# Fitting a minibinder to the side of a bacterial beta-barrel

The surface to be covered is a stretch of beta-sheet and its adjoining loops on a bacterial THAP4-like heme-binding beta-barrel domain-containing protein. It mixes oily side chains with polar and charged ones, and our binder has 79 residues. Every structure and binding outcome here comes from computation rather than measurement.

Target: MVTPLQPKEFFTGIWKGEGELSPHPLLRWVVPKERIRFLSQPIWLSDVVWVAKERLEFSSGDVILRTMFVEIVGTDRLHVTADDMPLGADIILHEKGFRFTPYYIWPCYRGRRWRLKCIDESLIDENGAIHDTIKMFFFGFPVATMALTVARI

Starting binder: ELNNEVKLPEEMYEKVAKQVEELLGEKIDFSKYRGKSVKIDDIYLVGLFNPETKRPIVFDVDKDGNVKNIKVKYVENAQ

Co-folded model of the target and the binder:
Amino acid sequence: MVTPLQPKEFFTGIWKGEGELSPHPLLRWVVPKERIRFLSQPIWLSDVVWVAKERLEFSSGDVILRTMFVEIVGTDRLHVTADDMPLGADIILHEKGFRFTPYYIWPCYRGRRWRLKCIDESLIDENGAIHDTIKMFFFGFPVATMALTVARI
Amino acid sequence: ELNNEVKLPEEMYEKVAKQVEELLGEKIDFSKYRGKSVKIDDIYLVGLFNPETKRPIVFDVDKDGNVKNIKVKYVENAQ
Repeated sequence: MVTPLQPKEFFTGIWKGEGELSPHPLLRWVVPKERIRFLSQPIWLSDVVWVAKERLEFSSGDVILRTMFVEIVGTDRLHVTADDMPLGADIILHEKGFRFTPYYIWPCYRGRRWRLKCIDESLIDENGAIHDTIKMFFFGFPVATMALTVARI
Repeated sequence: ELNNEVKLPEEMYEKVAKQVEELLGEKIDFSKYRGKSVKIDDIYLVGLFNPETKRPIVFDVDKDGNVKNIKVKYVENAQ
């Protein structure tokens, strides 16, 4: 049996990367496509708990800082919460990377909080880089996809 | 090897500790906690962990020493 990645060995150090936020074509008149620069630095508080500040810098100049709180809850399962993820999610480890159980985020946009469902999977390449794809839905309608490639520096 | 920790400035410790107690509404014996912090964009992410109770306390500290976004994990899943 192929053992999933070992979280304390993998989720450590400084992670940098880049990617894109691609709104659905029908929304491009309102929300332009954006390039993203990513920075994260996990810190382990115990053998089973870590936190990380994620910094996403968009080509518009906007910066989002969010805190991820992660706990190992099983052999191949983690539980995560974040500032914009009030219901949390689990992370399921598999042989090619990890995926989130479907989760909701409540970003603040134009003075209101919007509930988006996210389908989120990360694949790890041979060099240990993460290729993350997040598909976002508003009441079942696809509104955007975020794609990031991040690596430990 | 990369150094991924930046300590909160010592001049902020007392101000930060007082705010944490006020925000949580309880007196805290910080000598029982182990702490780590990292700095991003002049904001410190601080994690405190009590190994006896397994209780983490997590928050941000801005450049002026103000505590924000405080979170405490309770073991509510023990029910």

Each candidate adds mutations to the template, the best design so far, and is compared with it. Mutations are always in the binder.

## 1. What does L2A+V38T do?

The binder's L2, in a loop, rests on target I153. Its V38, in the first strand, lies against target Q41.

Prediction: Computed binding goes up, and this becomes the template. A2 touches target I14 and I153, with a backbone hydrogen bond to the latter. T38 hydrogen-bonds to target Q41 and contacts I43, while binder N4 gains hydrogen bonds to the backbone of target G13 and P42. Threonine's hydroxyl plausibly suits the glutamine, but either mutation could be responsible.

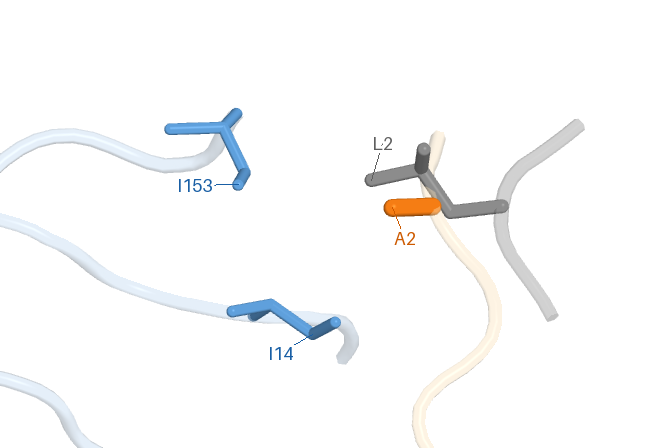
L2A beside target I14 and I153, with the old side chain gray, the new one orange and target residues blue. Throughout, dashed lines are the polar contacts of just the one model drawn; the description keeps to bonds found in a majority of the models.

## 2. How does T38I+I40V fare?

Binder T38 hydrogen-bonds to target Q41. On the same strand, I40 sits against target L39, Q41, K53 and R55.

Prediction: Binding is computed to be much weaker, with no reliable placement of the binder. Removing a hydroxyl and shortening a well-packed side chain could both contribute.

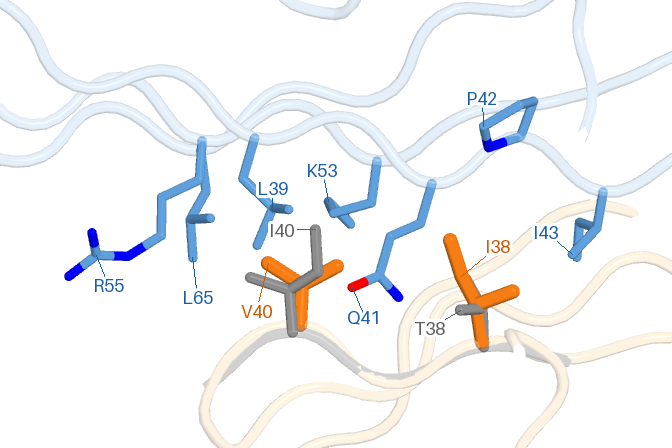
T38I+I40V laid onto the earlier pose, near target L39, Q41, I43, K53 and R55.

## 3. What about A2P+N3H?

Binder A2 has its backbone hydrogen bond to target I153, while N3 only grazes target I14.

Prediction: Predicted binding is weaker. Neither new residue holds a contact, and binder N4 leaves target G13 and I14. Proline lacks a backbone NH and restricts the chain, which may matter, though histidine's share is unknown.

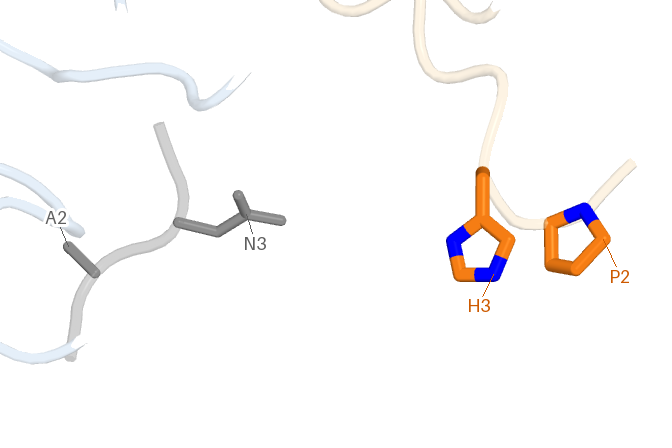
A2P+N3H, with the old binder laid onto the new pose and no target residue close enough to draw.

## 4. What follows from E1G+V58A?

Binder E1 forms a salt bridge with target R152. V58, in the third strand, contacts target V51 and F69.

Prediction: Computed binding falls sharply, and no convincing complex emerges. The pair removes both a charge and hydrophobic bulk, and either loss might be responsible.

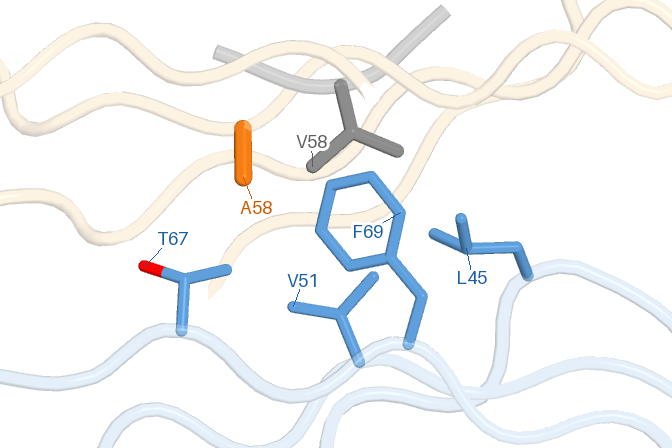
V58A among target L45, V51, T67 and F69.

## 5. How does T38M compare?

Binder T38 offers a hydroxyl to target Q41 and leans on I43.

Prediction: The mutation is computed to be highly unfavorable. Methionine touches both residues, but the Q41 hydrogen bond disappears, as do binder N4's bonds to target G13 and P42. This spot seems to prefer something short and polar.

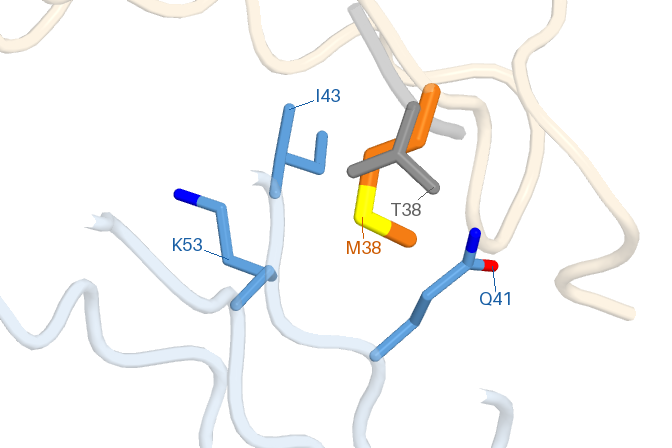
T38M with target Q41, I43 and K53.

## 6. What does F49V change?

Binder F49, in the second strand, covers target L45 and S46.

Prediction: Predicted binding is far weaker. Valine keeps target L45 but misses S46, and binder N4 loses target I14. The smaller side chain probably covers too little surface.

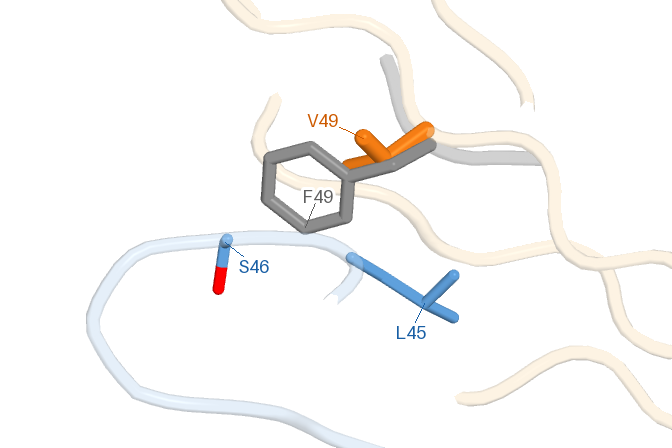
F49V next to target L45 and S46.

## 7. Where does I40V+G47A lead?

Binder I40 lies against target L39, Q41, K53 and R55. G47, in the second strand, just brushes target I43 and L45.

Prediction: Computed binding drops steeply, leaving no trustworthy pose. Valine may underfill its site, or alanine may crowd its own; the pair cannot tell us which.

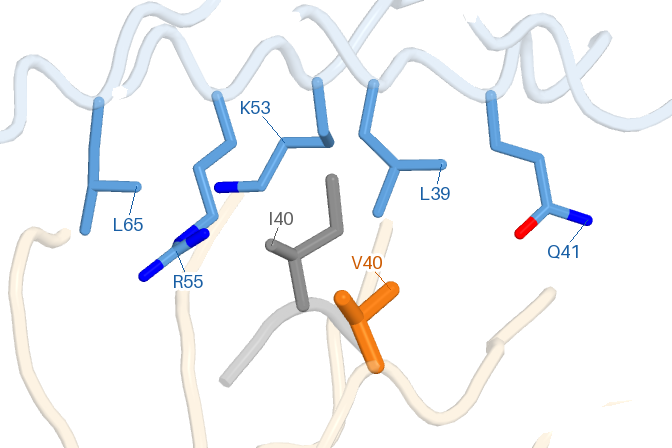
I40V near target L39, Q41, K53, R55 and L65.

## 8. What is the effect of E1M?

At the binder's N-terminus, E1 pairs with target R152.

Prediction: Computed binding goes down. Methionine finds no lasting partner, binder A2 loses target I14, and N4 loses target G13. The salt bridge may help hold the whole tail in place.

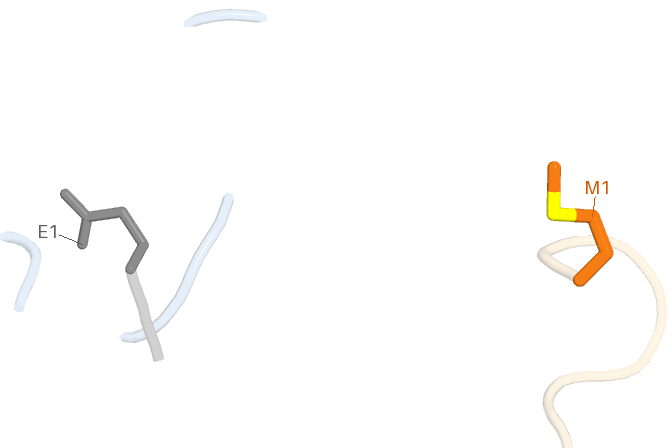
E1M, with the old binder laid onto the new pose and no target residue within drawing range.

## 9. What happens with G47I?

Binder G47 has no side chain and makes only glancing contact with target I43 and L45.

Prediction: This is computed to be strongly unfavorable, and the binder has no dependable pose. A branched side chain may not fit between the sheets, or may disturb the binder's fold.

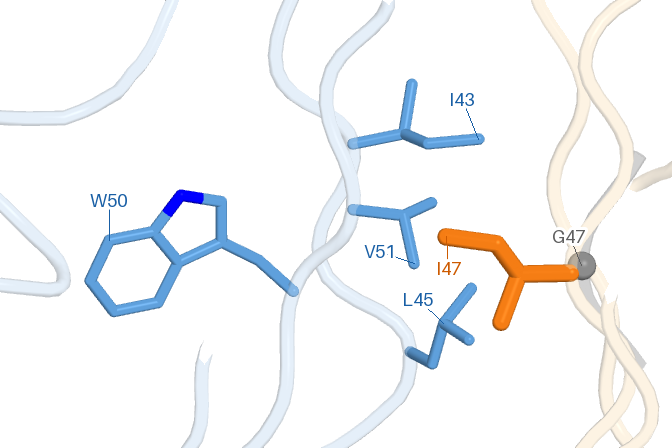
G47I laid onto the earlier pose, near target I43, L45, W50 and V51.

## 10. How does F49M+K71A turn out?

Binder F49 meets target L45 and S46. K71, in the fifth strand, makes a salt bridge with target D83.

Prediction: Predicted binding is much weaker. Methionine, like valine, keeps only target L45, and alanine has no steady partner. The binder's tail also loses target G13 and I14. Losing either the ring or the charge could be costly.

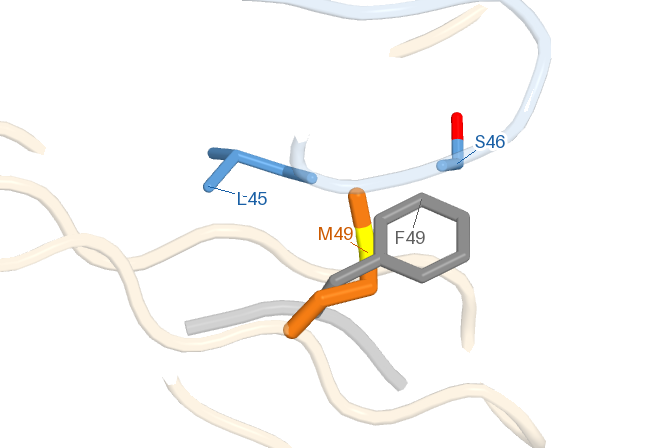
F49M beside target L45 and S46.

## 11. What comes of E1K+P56M?

Binder E1 pairs with target R152, and P56, in the third strand, touches target F69.

Prediction: The combination is computed to be unfavorable. K1 has no stable contact, and the tail loses target G13 and I14. M56 trades target F69 for L45 and V49. Lysine may be repelled by R152, but methionine's own effect cannot be separated out.

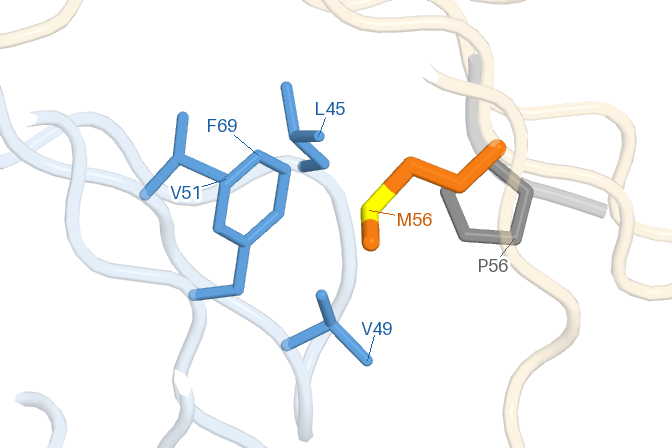
P56M with target L45, V49, V51 and F69.

## 12. What does E1Y do?

Tyrosine replaces binder E1, the acidic partner of target R152.

Prediction: Predicted binding is weaker. Y1 settles on nothing and the tail again loses target G13 and I14, although binder K36 picks up target I43. As with methionine, the missing negative charge is a likely cause.

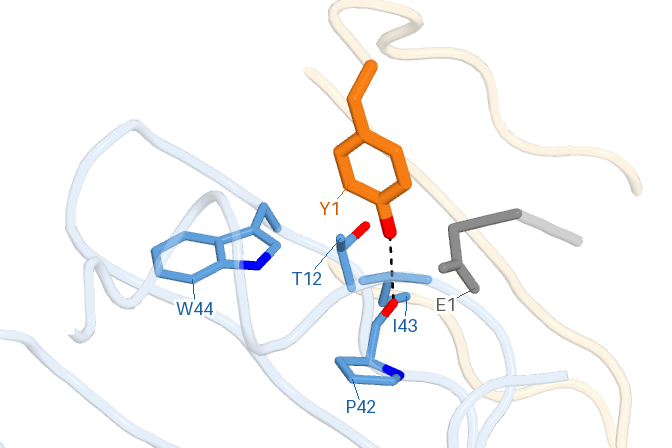
E1Y, with the old binder laid onto the new pose, near target T12, P42, I43 and W44.

## 13. How does I40F+L45F fare?

Binder I40 contacts target L39, Q41, K53 and R55. The binder's L45, in the second strand, sits on target V51, A52, K53 and T67.

Prediction: Computed binding goes down substantially. Both rings keep those partners, with F40 adding target E54 and L65 and F45 adding I43. However, binder K36 loses its hydrogen bond to target W44, and A2 loses target I14. The added bulk may shift the binder, so more contact need not mean a better fit.

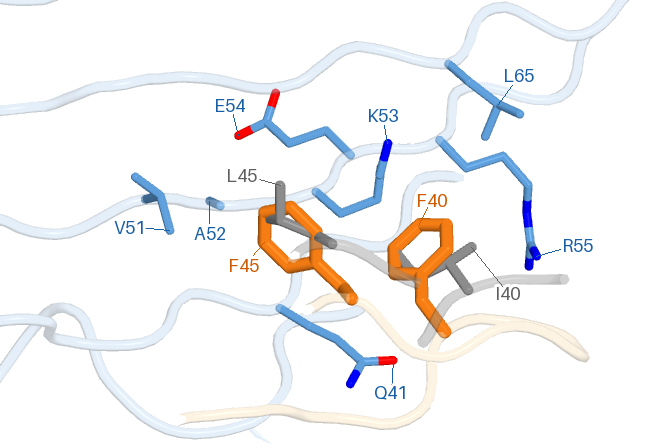
I40F+L45F near target Q41, V51, A52, K53, E54, R55 and L65.

## 14. What about D41E?

Binder D41, in a loop, forms a salt bridge with target R55.

Prediction: Binding is computed to be weaker. The salt bridge survives, but binder I40 loses target Q41 and N4 loses target I14. The longer acid perhaps nudges its neighbor out of position.

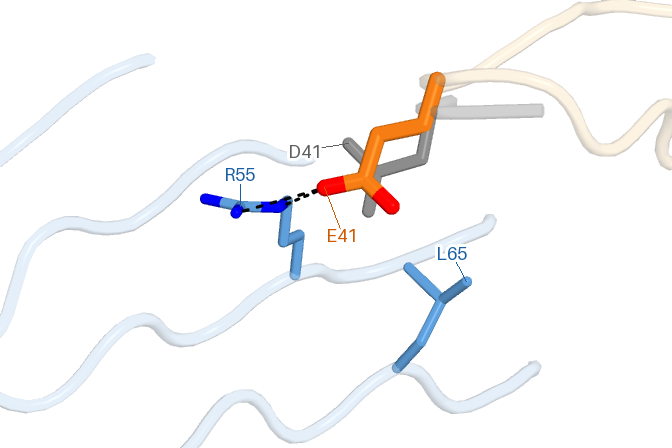
D41E with target R55 and L65.

## 15. How does R34Y compare?

Binder R34, in the first strand, has no consistent contact with the target.

Prediction: Computed binding declines. Tyrosine has no consistent contact either, so the contacts do not explain this result.

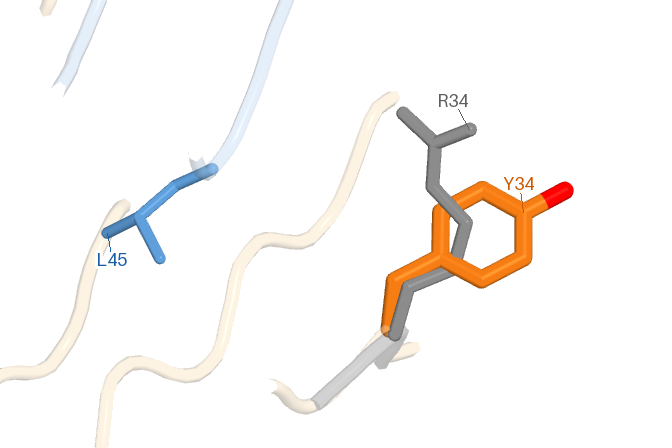
R34Y near target L45.

## 16. What follows from A2N+T38V?

Binder A2 touches target I14 and I153, and T38 hydrogen-bonds to target Q41.

Prediction: Predicted binding is weaker. N2 merely skims target P42 and I43, while V38 touches Q41 without a hydrogen bond. That fits a role for the hydroxyl, though the tail changes too.

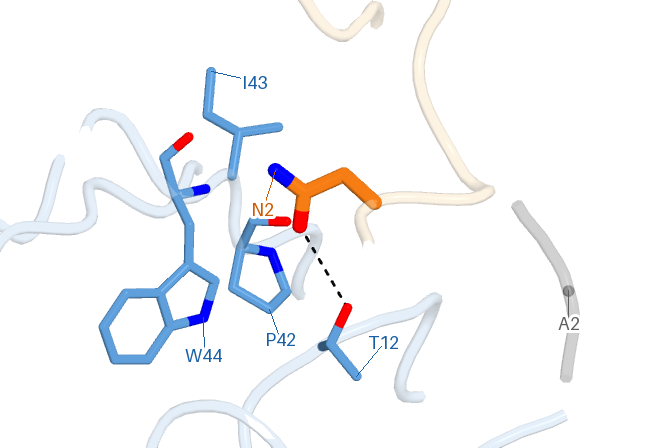
A2N, with the old binder laid onto the new pose, near target T12, P42, I43 and W44.

## 17. What does K36I change?

Binder K36, in the first strand, hydrogen-bonds to the backbone of target W44.

Prediction: The swap is computed to be very unfavorable. I36 and binder L45 now touch target I43, but binder L45 loses target T67 and A2 loses target I14. Oily contact apparently cannot replace the hydrogen bond to W44.

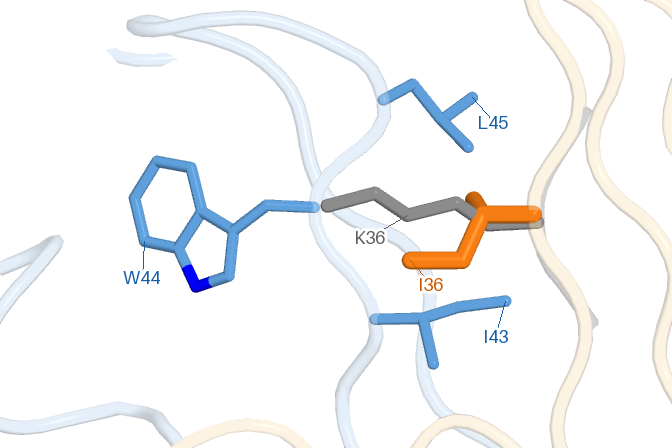
K36I beside target I43, W44 and L45.

## 18. What is the effect of P56F?

Binder P56 touches only F69 on the target.

Prediction: Predicted binding is stronger, and this becomes the template. F56 keeps target F69 and adds L45, S46 and V49. Binder V75 gains target F69, and Q79 forms hydrogen bonds with target D47, although binder F49 gives up target L45 and N4 gives up I14. The ring probably spans a largely hydrophobic patch that proline leaves underfilled.

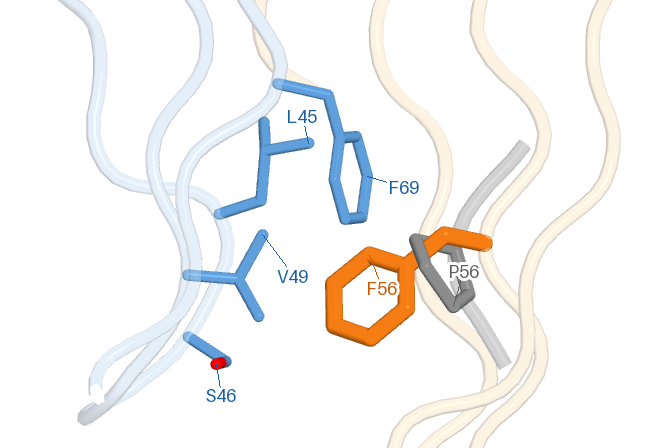
P56F among target L45, S46, V49 and F69.

## 19. What happens with G47W?

In the new template, binder G47 lightly brushes target L45.

Prediction: Computed binding plunges, with no credible pose. As with isoleucine, there may simply be no room for the side chain.

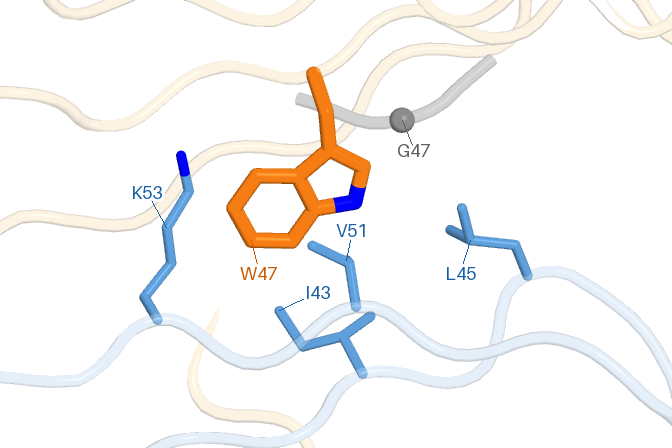
G47W near target I43, L45, V51 and K53.

## What this target wants

The best design is candidate 18, carrying L2A+V38T+P56F. Its interface is modelled with confidence, and its predicted binding is far stronger than the starting binder's.

Final binder: EANNEVKLPEEMYEKVAKQVEELLGEKIDFSKYRGKSTKIDDIYLVGLFNPETKRFIVFDVDKDGNVKNIKVKYVENAQ

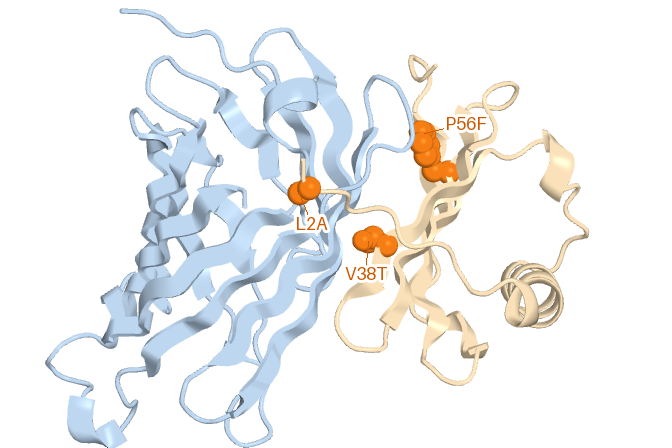
The final complex, with the target pale blue, the binder pale orange and side chains that differ from the start as orange spheres.

The predictions favor a hydrophobic center, with binder F56 spanning target L45, V49 and F69, and binder F49 beside target S46. They retain medium-sized aliphatic residues at binder positions 40, 45 and 58, although these were only mutated in pairs.

Around that center, they favor well-matched polar side chains on the binder: T38 for target Q41, K36 for the backbone of W44, the short acid D41 for R55, and an acid at position 1, presumably for R152. Binder N4 also bonds to the target's backbone, and binder D60 and K71 pair with target K53 and D83, but none is tested alone.

On the binder, the predictions argue against bulk in place of G47, a smaller side chain at 49, rings at 40 and 45 together, and trading these polar partnerships for oily contact.